The target was the SH2 domain of the tyrosine-protein kinase transforming protein Src from Rous sarcoma virus subgroup A.

Target sequence: WYFGKITRRESERLLLNPENPRGTFLVRESETTKGAYCLSVSDFDNAKGLNVKHYKIRKLDSGGFYITSRTQFSSLQQLVAYYSKHADGLCHRLTNVC

Starting antibody Fv, with each chain numbered sequentially: VH: EVQLQQSGPELVQPGASVKISCKTSGYNFLVQRVHWVKQSHGKSLEWIGGIKPKKGKPSYKQSFKDKATLTVDKSSSTAYMELNSLTSEDSAVYYCATLQFVYWGQGTLVTVSA VL: DILLTQSPAILSVSPGERVSFSCRASQSVYTQLHWFQQRINGSPRLLIEYANYLLSGIPSRFSGSGSGTDFTLTINSVESEDIADYYCQQAAKKPRTFGSGTKLEIK

A model of the two together, with the target as the first chain:
């Protein structure tokens, strides 16, 4: 699920695909913040149709990762595992690797 | 330099099958869906289906579900489409495309003769 | 399936003129509408993705607009190399569908 140094537009091109189920996702480097990552997730609703939500994954100096500071993880793998079971503020839980 | 190289023209009889190859290079084959498109002479383009190479799971337009079979060979970075039970209605140019239709193969002419 | 209707079937213009291509969808495709060029004996070439985003390497004389059901491709000043067929494609709902096409001729 880790796509490294792809742009936001490249991630949207991969995810904005009618063949992808809701919650199809990838993790990439943040374009704007060194050492940060982005979680990009596909969704669908009747108002927007296919759409992609981007969530910044911040890194603590202590080594932890989070999208919201109240729920922190020791690794990106643990973050992905958590959000695969819980939407918890995301547009959809993570379902399929992009 | 992304390249999609398709196999050459096919002249076949009704009822036969044909398998078209699409050899890819210059990008991550495993993560990019390969799409197949039909274009009958003088007519518009028609999406046949697509396949994600990593999982090997195809998706089809319903009208092609019993006509086309999409497969991949990960080791050679090649996508395939097999068309069965050919009729004159299947005579067309067939394209493969990837990276959300940014890159296309050169097309493969299939002619089904009486 | 979402039907895309392109009009007119043929556009005939002089070099340097502005030309617009119409694509209408049978239901909303939001902004999931792409434009392709196909020259004689050539493969389709993606020009515009997501209604209005011009791909790298495509001349700036091309532009796209619209959302929902009505979309327009525009060539601001037509050149002889623009002689081709033009197709729209929707990617909002499977199966992906293409429009009937518009042929551009240059007088």
């Amino acid at each position: 699920w880790y796509f490294g140094k792809i742009t936001r537009r490249e991630s949207e091109r991969l995810l904005l695909n009618p063949e992808n189920p809701r919650g199809t996702f990838l993790v990439r480097e943040s374009e704007t913040t060194k050492g940060a990552y982005c979680l990009s997730v596909s969704d669908f609703d009747n108002a927007k149709g296919l759409n992609v939500k981007h969530y910044k994954i911040r890194k603590l100096d202590s080594g932890g990762f989070y999208i919201t500071s109240r729920t922190q993880f020791s690794s990106l793998q643990q973050l992905v595992a958590y959000y695969s079971k819980h939407a918890d503020g995301l547009c959809h839980r993570l379902t399929n690797v992009c | 330099e992304v390249q999609l190289q398709q196999s050459g023209p096919e002249l076949v009889q009704p009822g036969a099958s044909v398998k078209i190859s699409c050899k890819t290079s210059g990008y991550n084959f495993l993560v990019q869906r390969v799409h197949w498109v039909k274009q009958s002479h003088g007519k518009s383009l028609e999406w046949i289906g697509g396949i994600k190479p990593k999982k090997g799971k195809p998706s089809y337009k319903q009208s092609f579900k019993d006509k086309a079979t999409l497969t991949v060979d990960k080791s050679s970075s090649t996508a395939y489409m097999e068309l069965n039970s050919l009729t004159s209605e299947d005579s067309a140019v067939y394209y493969c495309a990837t990276l959300q239709f940014v890159y296309w193969g050169q097309g493969t002419l299939v002619t089904v003769s009486a | 399936d979402i039907l895309l209707t392109q009009s007119p079937a043929i556009l005939s213009v002089s070099p340097g003129e502005r030309v617009s291509f119409s694509c209408r969808a049978s239901q909303s495709v939001y902004t999931q509408l792409h434009w392709f060029q196909q020259r004689i004996n050539g493969s389709p070439r993606l020009l515009i993705e997501y209604a209005n985003y011009l791909l790298s390497g495509i001349p700036s004389r091309f532009s796209g607009s619209g959302s929902g059901t009505d979309f327009t491709l525009t060539i601001n000043s037509v050149e002889s190399e623009d002689i081709a067929d033009y197709y729209c494609q929707q990617a909002a709902k499977k199966p992906r569908t293409f429009g009937s096409g518009t042929k551009l001729e240059i007088k």

All structures and binding changes described here were computed by a model, and none was measured.

## Variant 1

Heavy Gln100Leu, light Tyr30Thr and light Tyr50Ile were made together. Gln100 had rested on target Arg13 and hydrogen-bonded to the Leu16 backbone, Tyr30 had contacted target Asn46 through Gly49, and Tyr50 had covered target Leu16. Predicted affinity fell sharply relative to the starting design, which remained the parent sequence. The model could not place the variant reliably. Losing a polar anchor and two aromatic rings at once may have left too little to hold it.

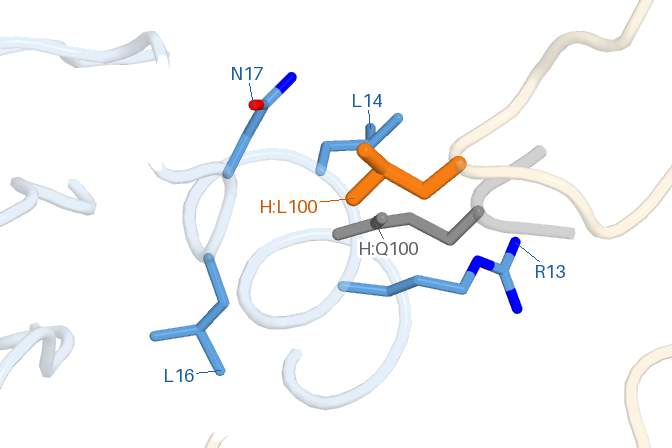
Heavy Gln100Leu near target Arg13, Leu14, Leu16 and Asn17, with the old side chain gray, the new one orange and target residues blue. The close-ups each come from a single predicted structure, whose polar contacts are dashed; some don't hold up in repeat predictions, and the text doesn't count them.

## Variant 2

Heavy Arg33Tyr in CDR-H1 was paired with light Gln32His in CDR-L1. Arg33 had touched target Glu19 and hydrogen-bonded to Asn20, while Gln32 had bonded to the target Leu50 backbone. Predicted binding improved, and both substitutions were kept.

Tyr33 lay against target Asn17 and Glu19, and His32 retained the backbone bond while also packing against Leu50. Target Glu19 exchanged light Arg96 for heavy Ser59 and light Lys94 as polar partners, and light Tyr30 and Arg96 lost hydrogen bonds. The rings' added packing may have outweighed those losses.

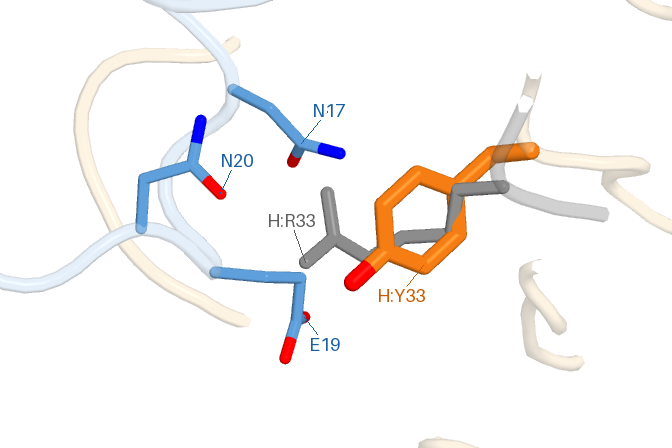
Heavy Arg33Tyr with target Asn17, Glu19 and Asn20.

## Variant 3

Light Ala91Val changed a CDR-L3 residue that had only grazed target Leu16 and Pro18. The variant was superior by the score and became the parent sequence. Val91 itself hardly reached Pro18, but light Arg96 regained its bonds to target Asn17 and Glu19, light Lys94 lost its salt bridge, and heavy Gln100 bonded to the target Leu16 backbone. The branched side chain probably acted indirectly, by positioning its neighbors.

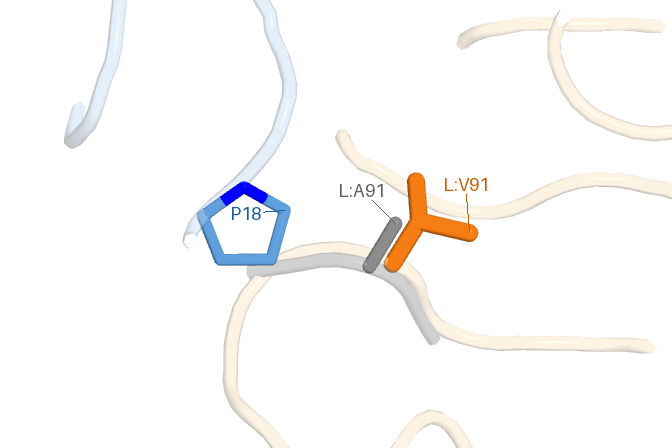
Light Ala91Val beside target Pro18.

## Variant 4

Light Tyr50Val replaced the CDR-L2 ring that covered target Leu16. Predicted binding was greatly reduced, and Tyr50 stayed. Valine only brushed target Arg9 and Leu16, while the heavy Gln100 bond to the Leu16 backbone and the light Arg96 salt bridge disappeared. A short side chain apparently could not span the gap to the leucine, and nearby contacts suffered with it.

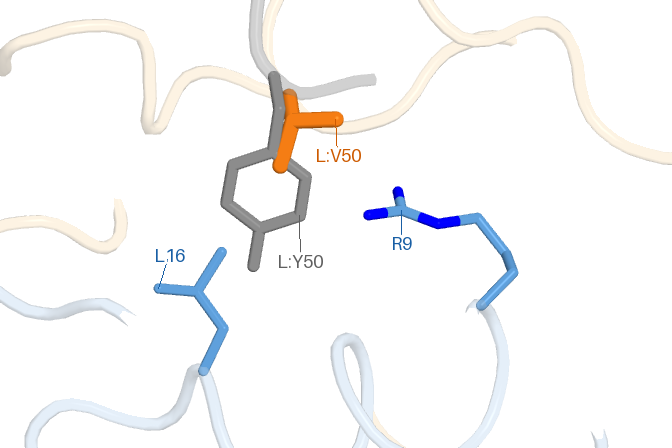
Light Tyr50Val with target Arg9 and Leu16.

## Variant 5

Light His32Glu was combined with light Glu49Tyr. His32 had held target Leu50, and Glu49, a framework residue, had formed salt bridges with target Arg9 and Arg13. Predicted affinity dropped steeply, so neither was kept. No dependable binding pose emerged. Removing the counter-charge to two helix arginines, or placing an acid beside a leucine, could each have been responsible.

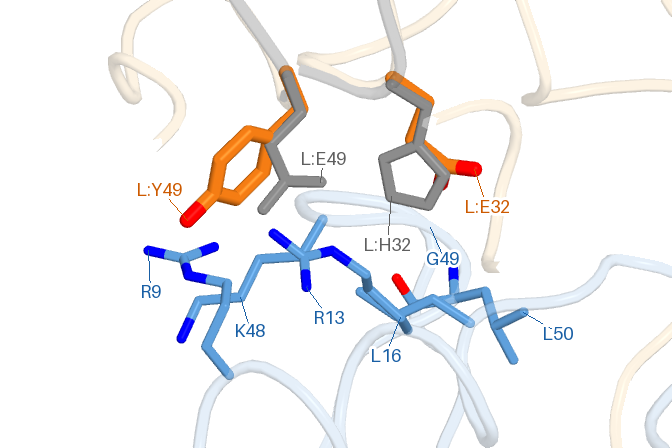
Light Glu49Tyr and His32Glu laid onto the parent's pose, with target Arg9, Arg13, Leu16 and Lys48 through Leu50.

## Variant 6

Light Tyr50Trp enlarged the ring on target Leu16, and light Leu54Ser changed a CDR-L2 residue with no consistent target contact. Predicted affinity rose, and both entered the parent sequence. Trp50 still covered Leu16, and Ser54 stayed clear of the target. The broader indole plausibly buried the leucine better, although a contribution from Ser54 could not be excluded.

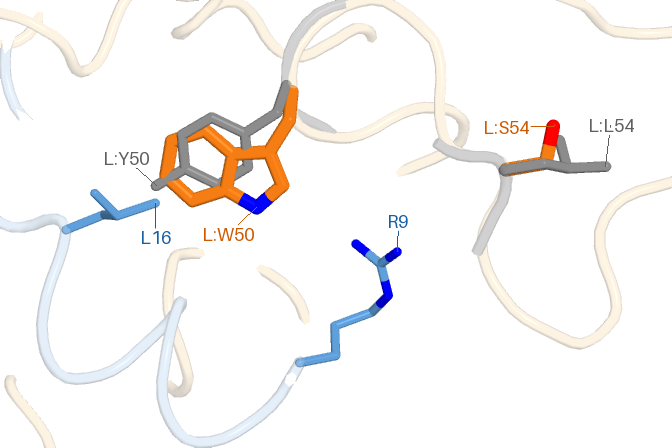
Light Tyr50Trp and Leu54Ser with target Arg9 and Leu16.

## Variant 7

This variant carried heavy Gln32Glu, light Trp50Tyr and light Arg96Lys. Gln32 had touched target Leu14, Trp50 had covered Leu16, and Arg96 had engaged Asn17, Pro18 and Glu19. It was far inferior by the score and was dropped.

Glu32 still met Leu14, and Tyr50 added a bond to the Leu16 backbone. Lys96, however, kept only the Pro18 contact, and heavy Gln100 also lost its bond to target Asn17. Lysine probably could not bridge two polar partners as arginine's guanidinium had, though the other substitutions may have added to the cost.

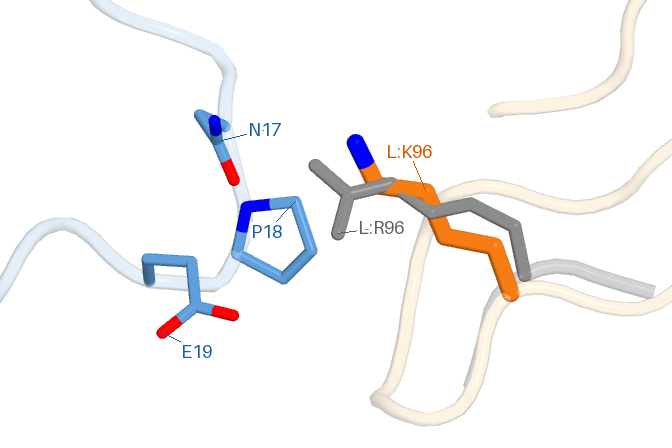
Light Arg96Lys with target Asn17, Pro18 and Glu19.

## Variant 8

Heavy Tyr33Ile and light Tyr53His altered the rings resting on target Asn17 and Glu19, and on target Arg9, respectively. The pair was expected to hurt binding and was not retained. His53 still lay against Arg9, but Ile33 scarcely reached Asn17, and heavy Ser59 stopped packing against target Glu19. Thinner coverage of that loop seemed the likelier cause.

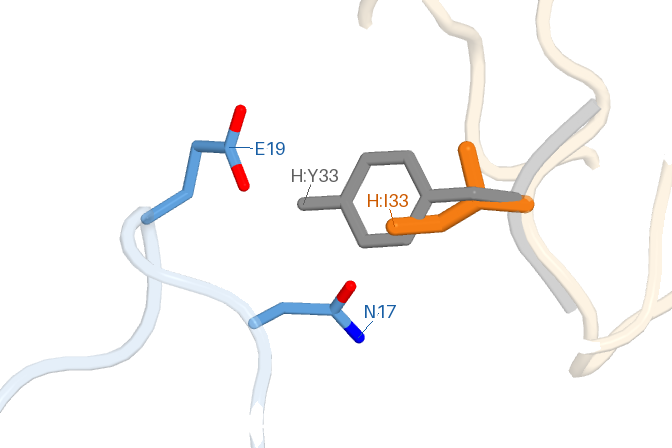
Heavy Tyr33Ile with target Asn17 and Glu19.

## Variant 9

Heavy Gln32Leu accompanied heavy Leu99Trp in CDR-H3. Gln32 had rested on target Leu14, and Leu99 had skimmed Arg13. Predicted binding was much reduced, leaving the parent sequence unchanged. Leu32 kept the Leu14 contact and Trp99 reached target Glu10 and Leu14, but heavy Tyr33 and Ser59 lost their packing on the Asn17–Glu19 loop. Extra bulk against the helix may have levered the heavy chain off that loop.

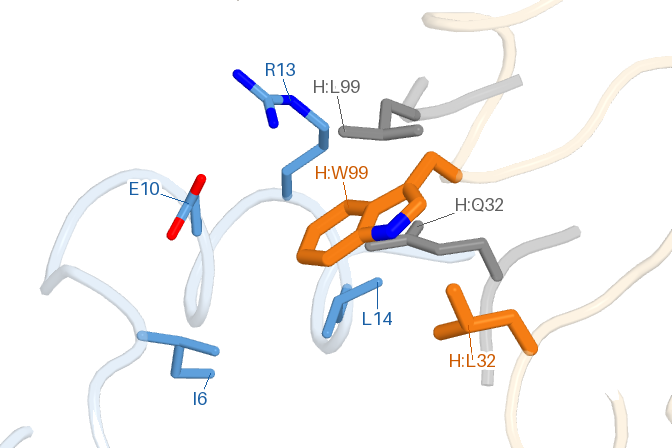
Heavy Leu99Trp and Gln32Leu with target Ile6, Glu10, Arg13 and Leu14.

## Variant 10

Heavy Leu99Ile was made with light Tyr53Arg and light Ser54Asn. Leu99 had skimmed target Arg13, Tyr53 had leaned on Arg9, and Ser54 had lacked a regular partner. Predicted binding improved, and all three were carried forward. Ile99 remained marginal, Arg53 formed a salt bridge with target Glu12, and the Asn54 backbone hydrogen-bonded to target Arg9. These polar links suited the charged helix, but no substitution was tested alone.

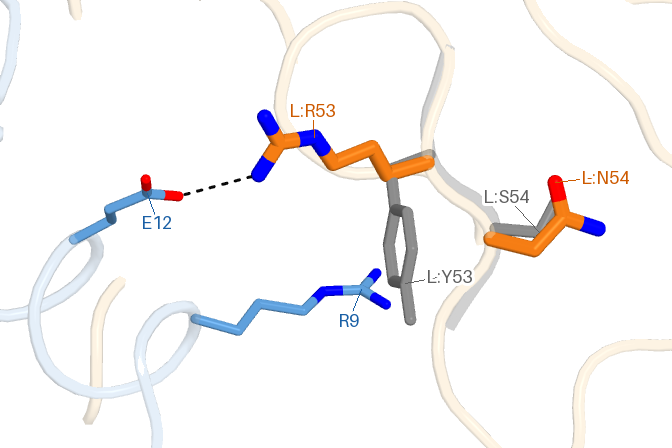
Light Tyr53Arg and Ser54Asn with target Arg9 and Glu12.

## Variant 11

Light His32Leu changed the residue that gripped target Leu50, and light Lys93Arg changed one at the edge of target Pro18. Predicted binding was essentially unchanged, and the parent sequence stood. Leu32 packed against Leu50 without the backbone bond, Arg93 remained peripheral, and light Trp50 picked up target Arg13. Nonpolar contact may have made up for the missing bond.

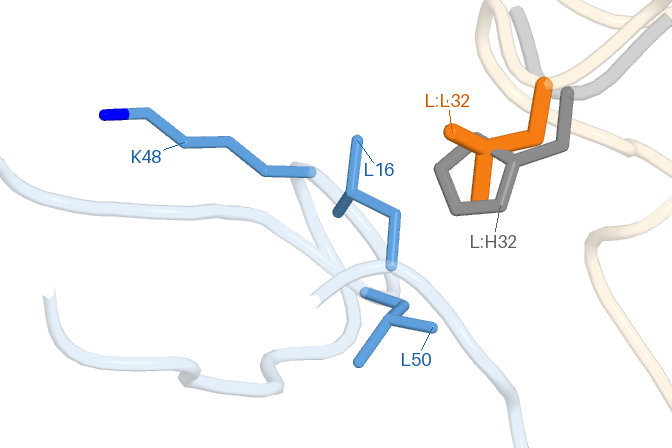
Light His32Leu with target Leu16, Lys48 and Leu50.

## Variant 12

Heavy Val31Arg was paired with light Ala92Tyr. Val31 had sat against target Phe3 and Leu14, while Ala92 had hardly met Pro18. Predicted affinity fell, and both were discarded. Arg31 kept Phe3 and bonded to the target Tyr2 backbone but left Leu14, and heavy Gln100 lost its bond to the target Arg13 backbone. Tyr92 made only glancing contacts. A long charged side chain may have fitted the hydrophobic Phe3–Leu14 patch less well than valine.

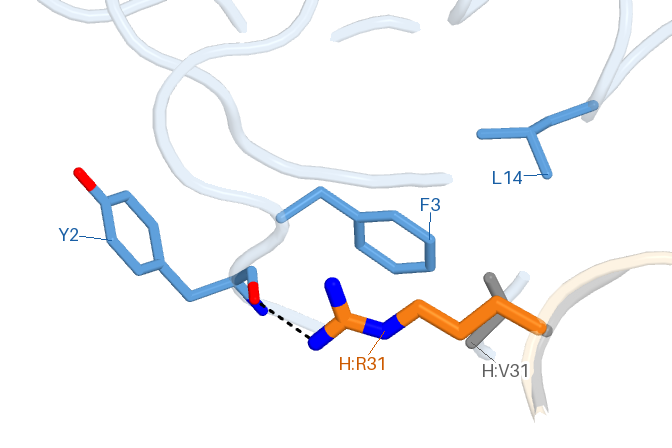
Heavy Val31Arg with target Tyr2, Phe3 and Leu14.

## Variant 13

Light Tyr30Phe removed the hydroxyl from the ring on target Ala47, Lys48 and Gly49, and light Arg53Tyr reverted the partner of target Glu12. The variant was about level by the score and was not adopted. Phe30 kept the same packing, suggesting that the hydroxyl was dispensable. Tyr53 returned to target Arg9, and both the Glu12 salt bridge and the light Asn54 backbone bond vanished. Those links therefore seemed replaceable, leaving the source of the gain in variant 10 uncertain.

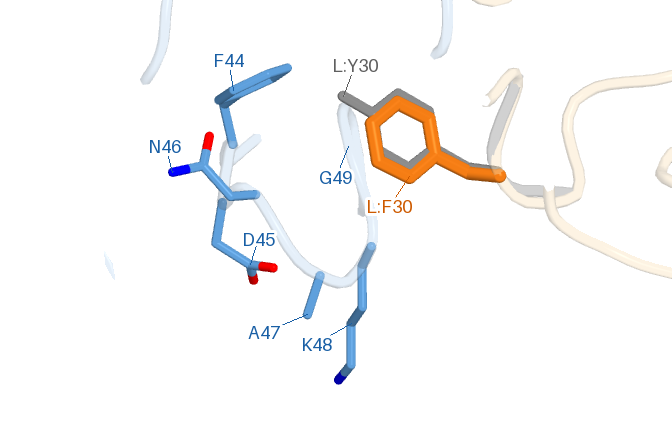
Light Tyr30Phe beside target Phe44 through Gly49.

## Variant 14

Light Lys93Ser shortened a CDR-L3 side chain that had lightly touched target Pro18. Predicted affinity held steady, and Lys93 stayed. Serine made the same faint contact, so neither length nor charge appeared important here.

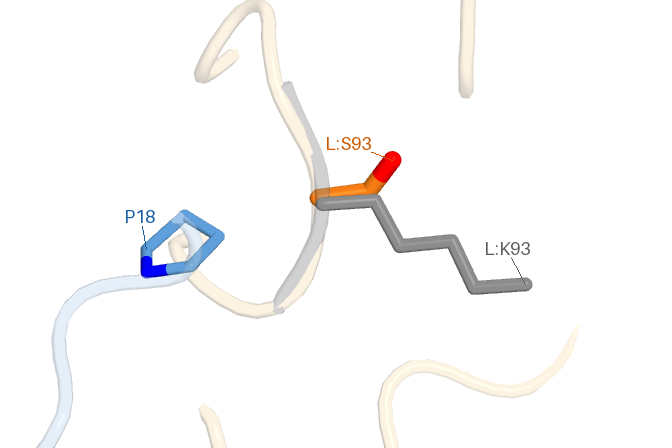
Light Lys93Ser near target Pro18.

## Variant 15

Heavy Ile99Thr, heavy Val102Phe and light Lys94Tyr were introduced together. Ile99 had grazed target Arg13, Val102 had packed against it, and Lys94 had lain along Pro18 and Glu19. The combination was expected to hurt binding and was set aside.

Thr99 and Phe102 both met Arg13, but Tyr94 made little contact with the loop. Heavy Gln32 lost target Leu14, heavy Ser59 lost its bond to Glu19, and light Glu49 lost its salt bridge to Arg9. Crowding at Arg13 or removing a positive charge near Glu19 could each have contributed.

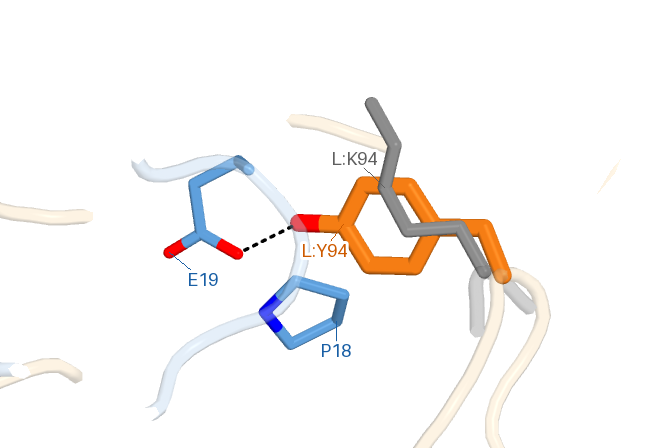
Light Lys94Tyr with target Pro18 and Glu19.

## Variant 16

Heavy Tyr33Gly removed the ring on target Asn17 and Glu19, while light His32Tyr enlarged the one on target Leu50. Predicted affinity fell heavily, and neither was kept. Gly33 made no lasting contact, whereas Tyr32 preserved the Leu50 interactions and also reached target Leu16. As in variant 8, uncovering the Asn17–Glu19 loop was the more probable cause.

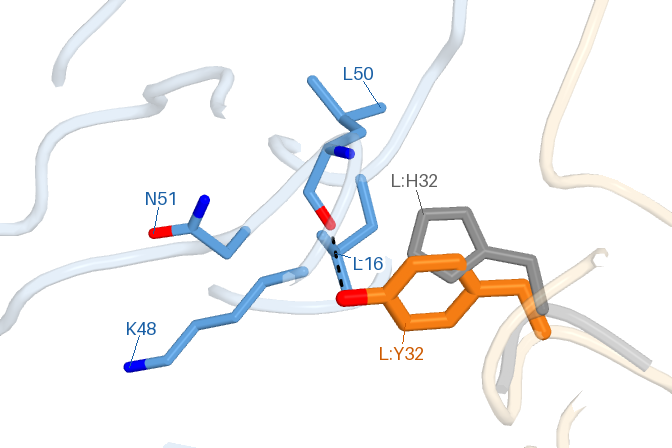
Light His32Tyr with target Leu16, Lys48, Leu50 and Asn51.

## Overall design and target preferences

Variant 10 was the best design, far superior to the start by the score and with a confidently predicted interface. It carried heavy Arg33Tyr and Leu99Ile, and light Gln32His, Tyr50Trp, Tyr53Arg, Leu54Asn and Ala91Val.

Its sequence: VH: EVQLQQSGPELVQPGASVKISCKTSGYNFLVQYVHWVKQSHGKSLEWIGGIKPKKGKPSYKQSFKDKATLTVDKSSSTAYMELNSLTSEDSAVYYCATIQFVYWGQGTLVTVSA VL: DILLTQSPAILSVSPGERVSFSCRASQSVYTHLHWFQQRINGSPRLLIEWANRNLSGIPSRFSGSGSGTDFTLTINSVESEDIADYYCQQVAKKPRTFGSGTKLEIK

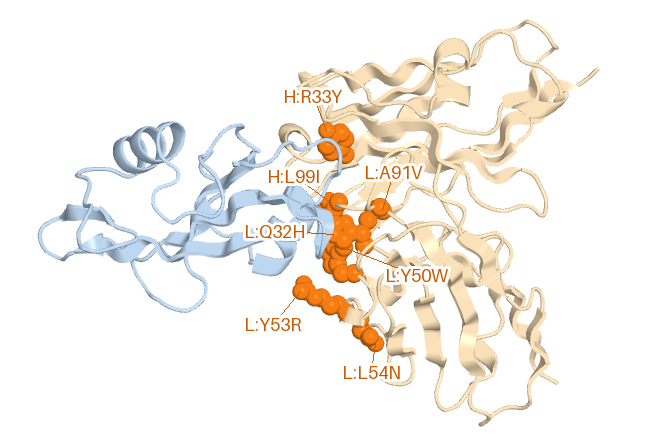
The final complex, with the target pale blue, the binder pale orange and side chains that differ from the start as orange spheres.

The predictions favored a large aromatic at light 50 over target Leu16. Along the target's Asn17–Glu19 loop, they favored tyrosine at heavy 33, arginine at light 96 and glutamine at heavy 100, supported by heavy Ser59 and light Lys94 and, indirectly, by valine at light 91. On the helix, they favored an acid at light 49 facing target Arg9 and Arg13, with moderately sized aliphatic residues at heavy 31, 99 and 102. Much of this rested on combined substitutions.

Other positions were more permissive. Light 30 accepted tyrosine or phenylalanine against target Ala47–Gly49, light 32 histidine or leucine against target Leu50, light 53 arginine or tyrosine, and light 93 lysine, arginine or serine.

The predictions argued most directly against a small residue at light 50. They also disfavored variants that shrank heavy 33, replaced light Glu49 or Arg96, or added bulk against the helix, even when those variants made new contacts.